Mutating a minibinder against a universal stress protein

The target is a universal stress protein from Pseudomonadota.

Target sequence: MYQRILLAVDGSHASYLALHQAIEVSKATGAEVEALFVADCSDVTFDMVGTDSIAYATQVVEYGRDTLAEVGKRLDAAGVKYSIKLLEKTIAPGQISATIVAEANETATDLIVLGTHGRRGLKHLVLGSVAEGVVRKTNKPVLMVRSEVEE

Starting minibinder: PETEILIFFQDATDPETREYMLELLDALLGAPPEPIPDPDDELRFESDGNTYTVDFTYDDDDDQRYLVFQIIRR

This is the structural model for those sequences.
Amino acid sequence: MYQRILLAVDGSHASYLALHQAIEVSKATGAEVEALFVADCSDVTFDMVGTDSIAYATQVVEYGRDTLAEVGKRLDAAGVKYSIKLLEKTIAPGQISATIVAEANETATDLIVLGTHGRRGLKHLVLGSVAEGVVRKTNKPVLMVRSEVEE
Amino acid sequence: PETEILIFFQDATDPETREYMLELLDALLGAPPEPIPDPDDELRFESDGNTYTVDFTYDDDDDQRYLVFQIIRR
């Protein structure tokens, strides 16, 4: 039943843990993996901000390319059918989760995979804002891999 | 090293959603020796050289109901 996994990555340790889980699910189900990086330059419009904002946006996009190149190397080495995609902006400023969900819907994704940070409390789930936003906005299953350390 | 996996499904009363849920859990856990436990219980087993602890709960946040699985792999 699973044919397409959307793996959202940000280059963090949690993202690479999530990559590992996406590879395992892909091997068990035959699903292909799309690795997605969303460049969140949320406060940057070229009409409203100066040259420092342009340089920052360029650095975020270059970081995304480098991240997807490394993720692609690992997917290729694992023998997983995959594609990579860099989105240079969100649907609207600060809307990374909505952008991820829109990509999942456009590509008929069966499973969304991402990493998250923080420690679990005894009886409560603590999610990062992107992960919580994705869960709230999609009807697709969401798999998260938690990292205790942001480093 | 310990890996914590969280899986969120929308309301699993829908038969098609239930089939997706079971296929994903099978892909992650293999063939667990017992049925998925009740809330507040946990299932512990070994598979493929890993030790798994699985539990689940319902999460009713902001008019949405989720079935949430927590899987700890050691």
């Amino acid at each position: 039943m699973y044919q397409r996994i959307l793996l959202a990555v940000d280059g963090s340790h949690a993202s690479y843990l999530a990559l590992h889980q996406a590879i395992e699910v892909s091997k068990a189900t035959g699903a292909e993996v799309e690795a997605l990086f969303v460049a969140d330059c949320s406060d940057v419009t070229f009409d409203m901000v100066g040259t420092d904002s342009i340089a920052y946006a360029t650095q975020v996009v270059e970081y995304g390319r480098d991240t997807l190149a490394e993720v692609g190397k690992r997917l290729d080495a694992a023998g997983v059918k995959y594609s990579i995609k860099l989105l240079e902006k969100t649907i609207a400023p600060g809307q990374i989760s909505a952008t991820i969900v829109a990509e999942a819907n456009e590509t008929a994704t069966d499973l969304i995979v991402l990493g998250t940070h923080g420690r679990r409390g005894l009886k409560h789930l603590v999610l990062g804002s992107v992960a919580e936003g994705v869960v709230r906005k999609t009807n697709k299953p969401v798999l998260m891999v938690r990292s205790e350390v942001e480093e | 090293p310990e890996t914590e996996i969280l899986i969120f499904f929308q309301d699993a009363t829908d038969p098609e959603t239930r089939e997706y849920m079971l296929e994903l859990l099978d892909a992650l856990l293999g063939a667990p020796p017992e049925p998925i436990p009740d809330p507040d219980d946990e299932l512990r087993f070994e598979s493929d050289g890993n030790t798994y602890t699985v539990d689940f709960t319902y999460d009713d946040d902001d008019d949405q109901r989720y079935l949430v699985f927590q899987i700890i792999r050691r």

All structures here are computed, and each effect comes from comparing predicted interfaces, not from measurement.

Round 1 tries Y20I/L28W in the binder's first helix, where Y20 touches the target's M1 and Y2, and L28 its V25 and L143. The pair is predicted to be deleterious. W28 reaches the same partners as leucine, while I20 loses M1 and neighbouring contacts drop away. Either size change could be unsettling the helix.

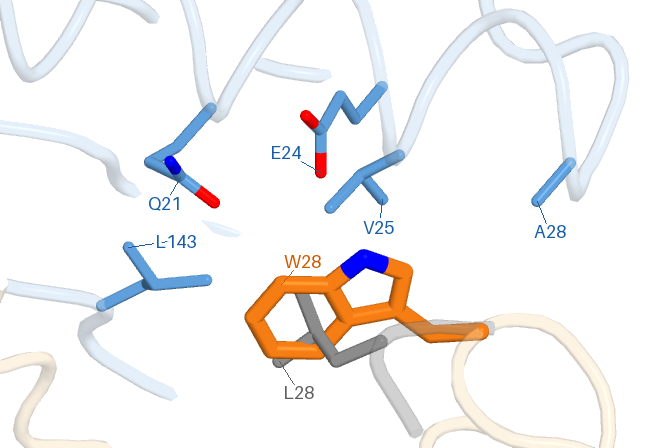
L28W beside the target's V25 and L143, with the old side chain in gray, the new one in orange and target residues in blue. In every panel, a dashed line is a polar contact in that particular model; the description keeps to bonds found in a majority of the models.

Round 2 brings E4L/F9D to the binder's first strand. E4 has a salt bridge and backbone hydrogen bonding with the target's R146, and F9 rests against its P141. Affinity is expected to fall. Both partnerships vanish and the binder shifts, with its T3 now pairing with R146. The old residues may help keep the strand in register.

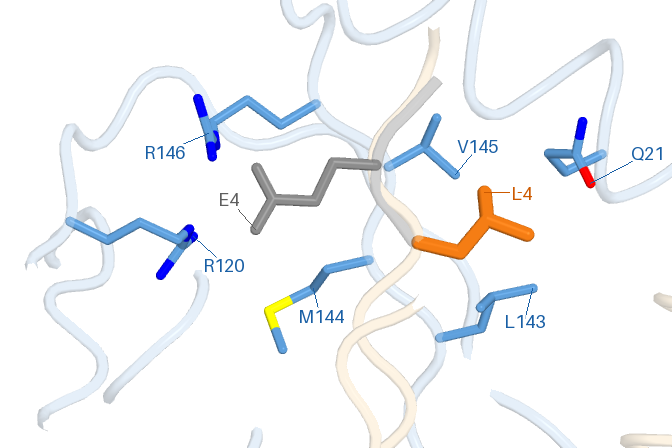
E4L with the target's Q21, V145 and R146.

Round 3 tests P1S/L6I. The binder's P1 has no stable contact, while L6, in the first strand, touches the target's L125 and pairs with the backbone of its M144. This is predicted to be beneficial and becomes the running best. S1 stays free, but I6 adds side-chain contact with M144. Isoleucine's branched shape suits strands and probably fits this hydrophobic patch better, though the mutations are not tested separately.

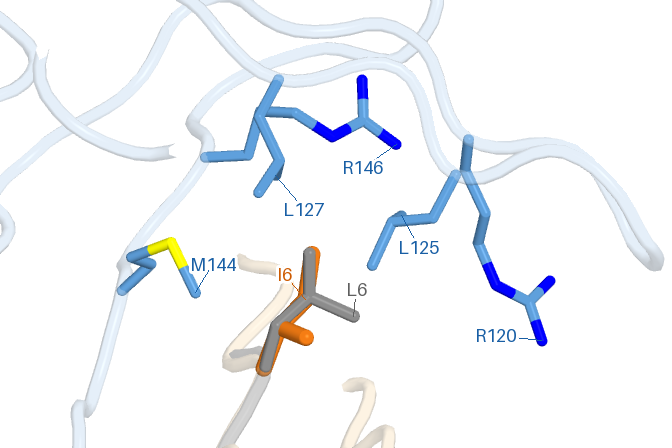
L6I with the target's L125 and M144.

In round 4, F9M/L24V changes the ring against the target's P141 and a helix leucine nestled among its Y2, V25, L111 and L143. The prediction is strongly deleterious. M9 still meets P141, but V24 retains only V25, suggesting that valine is too short for this pocket.

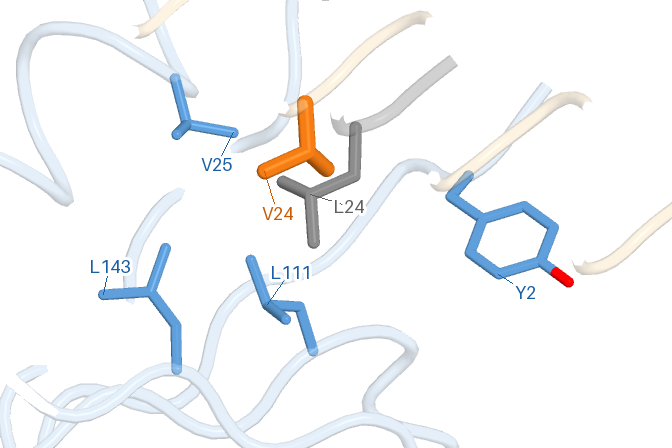
L24V with the target's Y2, V25, L111 and L143.

Round 5 is I6R/E23N. I6 lies against the target's L125 and M144, while the helix residue E23 touches its M1 and Y2 and hydrogen bonds to the M1 backbone. A large drop in affinity is expected. R6 keeps the backbone pairing but trades hydrophobic contact for a likely repulsive charge near the target's R146, and N23 only grazes M1.

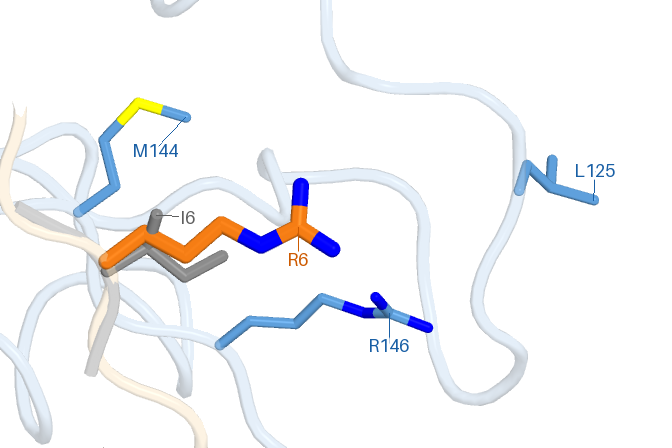
I6R with the target's L125, M144 and R146.

Round 6 takes E2P/Q10F to the loops flanking the first strand, where E2 brushes the target's S147 and Q10 touches its N139. Together they are predicted to reduce affinity. P2 makes only glancing contact, while F10 spreads over the target's V135, T138, N139 and K140. The added contacts do not explain the loss, although a ring may suit this largely polar loop poorly.

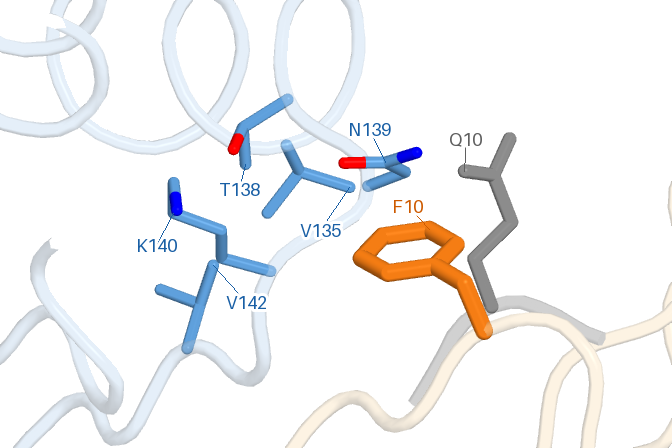
Q10F with the target's V135, T138, N139 and K140.

Round 7 combines A27M/I72D. The helix residue A27 skims the target's A28 and T29, and I72, in the fourth strand, has no stable target contact. The result is predicted to be highly deleterious. M27 reaches the target's Y2, V25, A28 and T29, but the binder's I7 and L28 lose hydrophobic contacts. Methionine may crowd the interface, or aspartate may disturb the binder's fold.

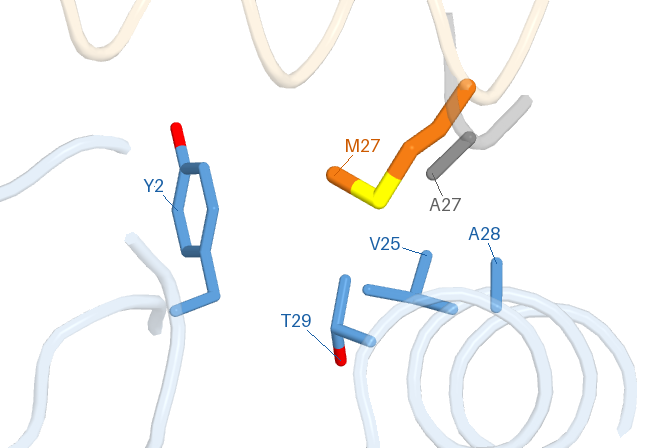
A27M with the target's Y2, V25, A28 and T29.

Round 8 introduces I5T/F9W in the first strand, where I5 touches the target's Q21 and L143, and F9 its P141. Affinity is expected to drop sharply. Neither replacement keeps those contacts. Threonine is probably too small and polar, and tryptophan may be too bulky to settle against the proline.

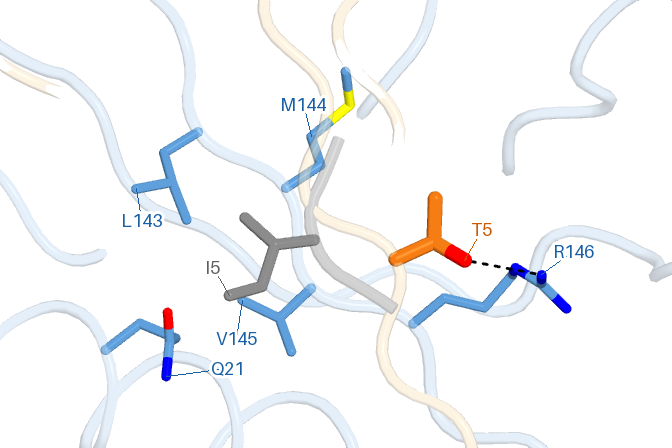
I5T with the target's Q21 and L143.

Round 9 tries I5V/I6M, changing the isoleucine against the target's Q21 and L143 and the one against its L125 and M144. This is predicted to be deleterious. V5 keeps its partners, but M6 loses L125. Although the binder's V68 picks up that contact, flexible methionine may fit the patch less snugly.

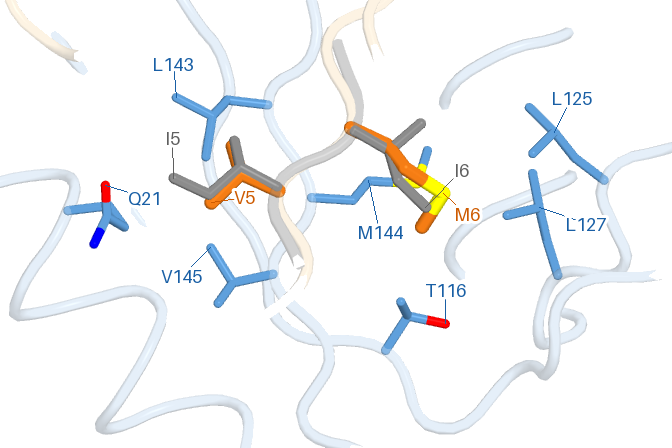
I5V/I6M with the target's Q21, L125, L143 and M144.

Round 10 pairs T3E/F9I. At the start of the strand, T3 lightly touches the target's V145 and R146, while F9 lies against its P141. The pair is expected to reduce affinity greatly. E3 makes only faint contact, I9 hardly reaches P141, and the binder's I7 loses the target's L143. A flat ring may cover the proline better than a branched chain does.

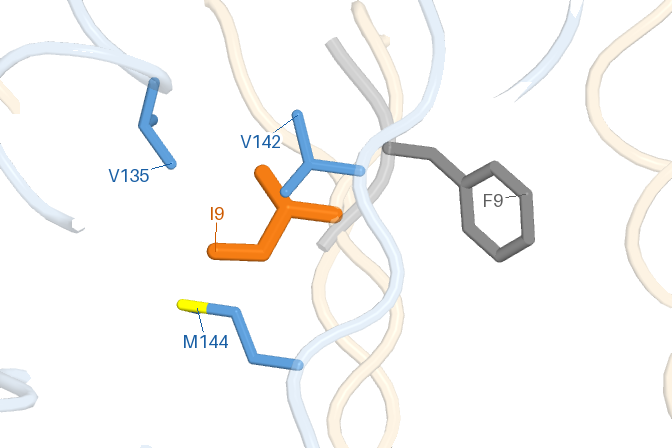
F9I with the target's V135, V142 and M144, the old binder laid onto the new pose.

In round 11, T3E/E4S changes the lightly engaged T3 along with E4, which forms salt bridges to the target's R120 and R146. The predicted effect is deleterious. E3 touches the target's L17, and S4 keeps the backbone pairing and hydrogen bonds to its E148. That seems a poor exchange for the salt bridges.

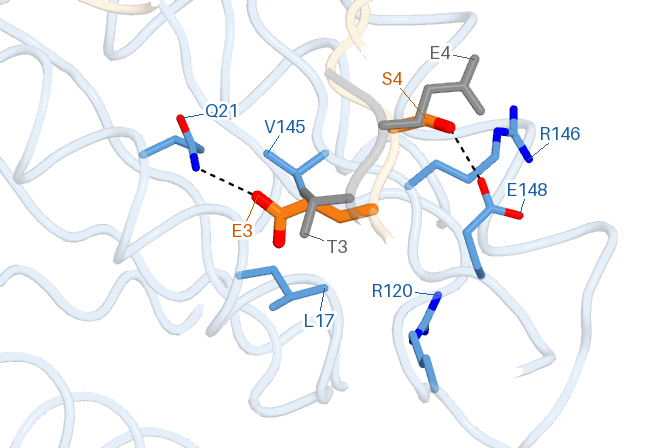
T3E/E4S with the target's L17, R120, R146 and E148.

Round 12 tests E4Y/I7Q, replacing the same glutamate and a strand isoleucine that touches the target's L143. A steep loss of affinity is expected. Y4 moves to the target's L17 and the strand slides, so the binder's I5 pairs with R146 and Q7 with M144. Removing both a charged and a hydrophobic anchor probably lets the register slip.

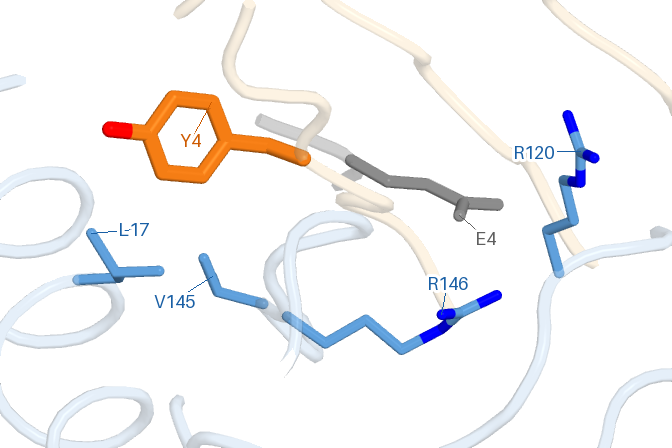
E4Y with the target's L17, R120 and R146.

Round 13 is F8V/Q70D. F8 touches the target's L125, L127, V135 and M144 and pairs with its V142 backbone, while Q70, in the fourth strand, grazes its R120. The combination is expected to enhance affinity and is carried forward. V8 keeps V135 and the pairing, D70 has no stable contact, and the binder's Q10 gains contacts with the target's T138 and K140. Strand-friendly valine may let the chain seat better, but the contacts do not settle which mutation helps.

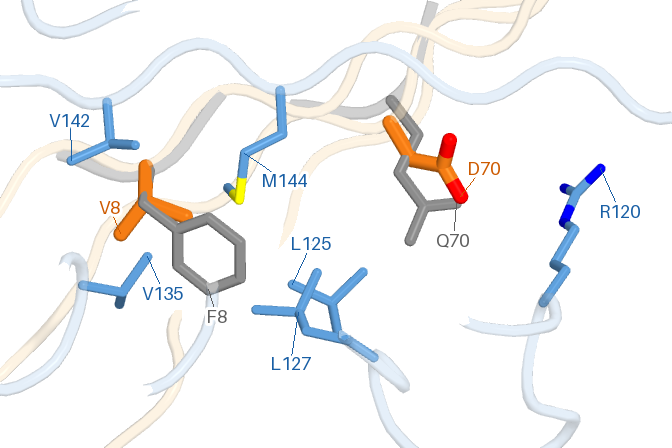
F8V/Q70D with the target's R120, L125, V135 and V142.

Round 14 applies I5V/Y20F, where I5 meets the target's Q21 and L143, and Y20 touches and hydrogen bonds to its Y2. The change is predicted to be deleterious. Those contacts all survive and F20 adds the target's M1, so they offer no explanation.

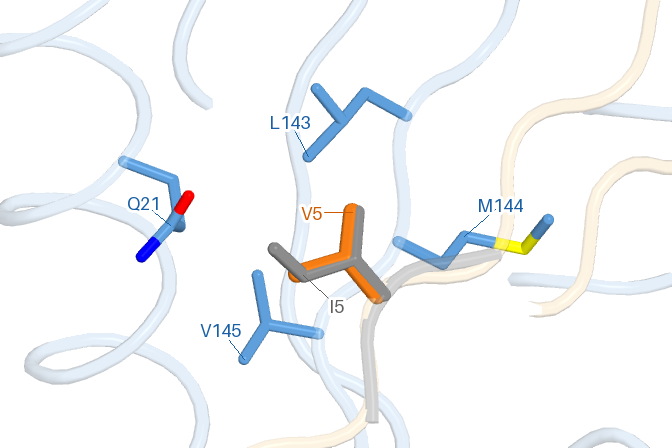
I5V with the target's Q21 and L143.

Round 15 tries E2P/Q10P. E2 now sits against the target's like-charged E148, and Q10 touches its T138 and N139 and hydrogen bonds to the backbone at V135 and K140. This is predicted to be beneficial, giving a new running best. P2 forms a backbone hydrogen bond with E148, and P10 rests against N139 and K140. Relieved repulsion and stiffer strand ends may outweigh the lost hydrogen bonds. E2P also appears in round 6, so its value may depend on the accompanying mutations.

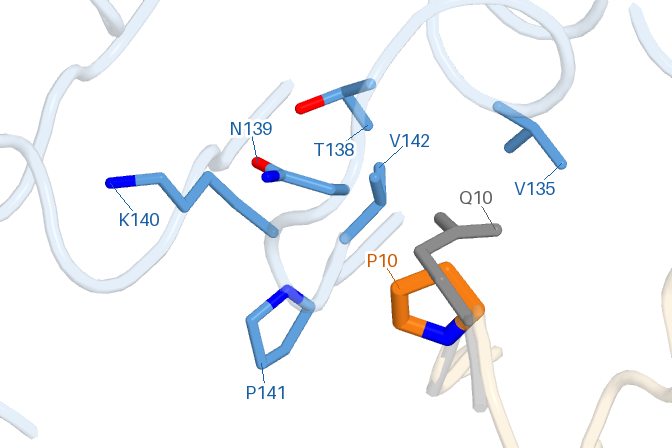
Q10P with the target's T138, N139 and K140.

Round 16 combines I5V/E19A, changing the isoleucine against the target's Q21 and L143 and a helix glutamate with no stable contact. Lower affinity is expected. V5 keeps its partners and A19 touches the target's M1. I5V is never tested alone, but its recurring losses hint that isoleucine's extra carbon matters.

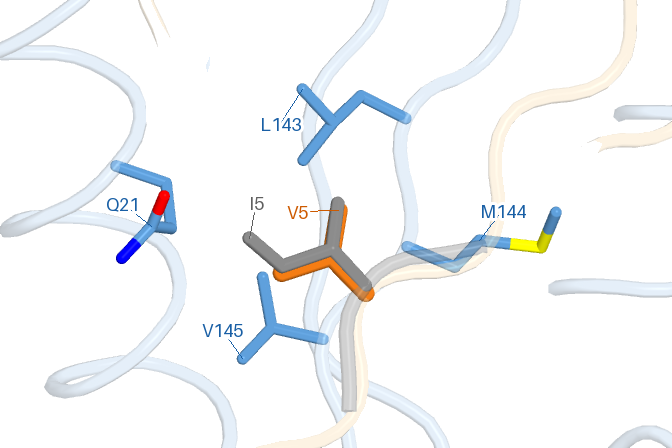
I5V with the target's Q21, L143 and V145.

Round 17 is I6T/E23I. I6 contacts the target's L125 and M144, and E23 hydrogen bonds to its M1 backbone. These mutations are predicted to be severely deleterious. T6 loses L125, suggesting that branching is not enough without hydrophobic bulk. I23 still touches the target's M1 and Y2, but its side chain cannot hydrogen bond.

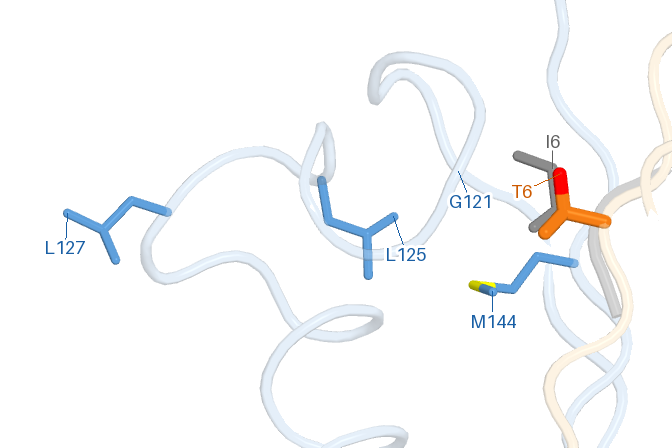
I6T with the target's L125 and M144.

Round 18 tests E4R/R73K. E4 bridges to the target's R146 but lies near its acidic E148, while R73, in the fourth strand, skims its H20 and Q21. The pair is expected to reduce affinity. K73 remains peripheral and R4 forms a salt bridge to E148 instead. With the target's R120 and R146 nearby, this site probably prefers a negative charge.

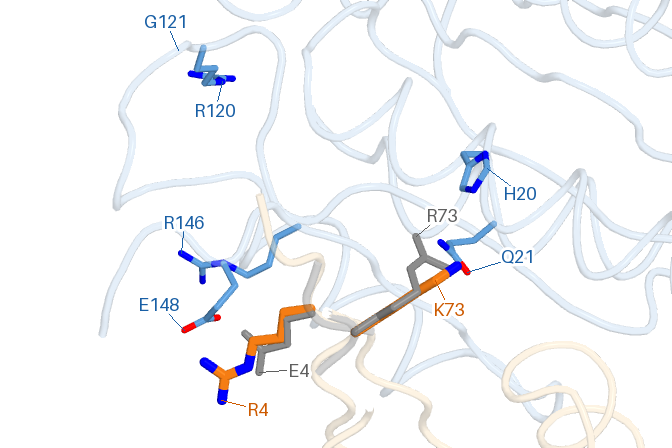
E4R/R73K with the target's H20, Q21, R146 and E148.

Round 19 brings P10K/L24I. P10 touches the target's N139 and K140, and L24 its Y2, V25 and L111. The predicted effect is strongly deleterious. K10 hydrogen bonds to the target's backbone at V135, R136 and T138, but I24 swaps V25 for P141, and the binder's E23 loses M1. Isoleucine may misalign the helix, and lysine gives up proline's rigidity.

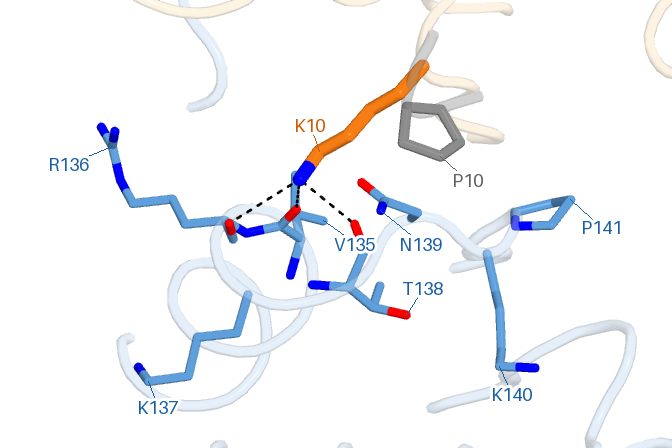
P10K with the target's V135, R136 and T138.

The overall best design carries P1S/E2P/L6I/F8V/Q10P/Q70D. It has a confidently modelled interface and is expected to bind far better than the start.

Final minibinder: SPTEIIIVFPDATDPETREYMLELLDALLGAPPEPIPDPDDELRFESDGNTYTVDFTYDDDDDQRYLVFDIIRR

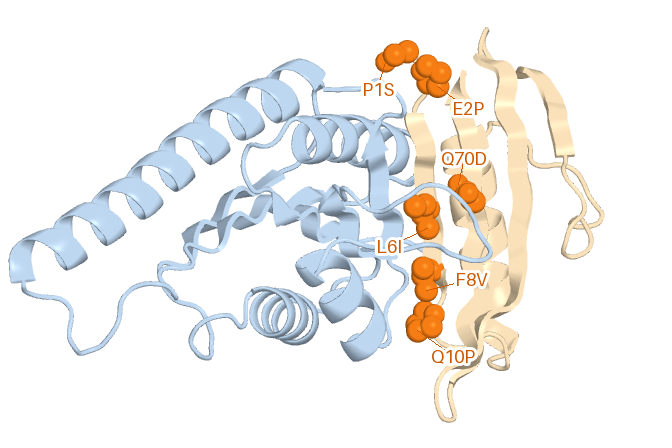
The final complex, with the target in pale blue, the binder in pale orange and side chains that differ from the start as orange spheres.

For this target, the predictions favor a binder strand whose positions 2, 4, 6 and 8 pair with the backbone of the target's E148, R146, M144 and V142. Along it they favor glutamate at 4 for the target's R146, isoleucines at 5, 6 and 7 for its L143, L125 and M144, compact valine at 8, phenylalanine at 9 for its P141, and prolines at either end.

On the binder's helix, they favor tyrosine at 20 and glutamate at 23 against the target's M1 and Y2, with leucines at 24 and 28 covering the patch around its V25. Since mutations come in pairs, each preference is an inference. The predictions discourage polar residues at binder positions 5 to 7, losing the acid at 4, replacing F9, and reshaping L24, even when a replacement brings new contacts.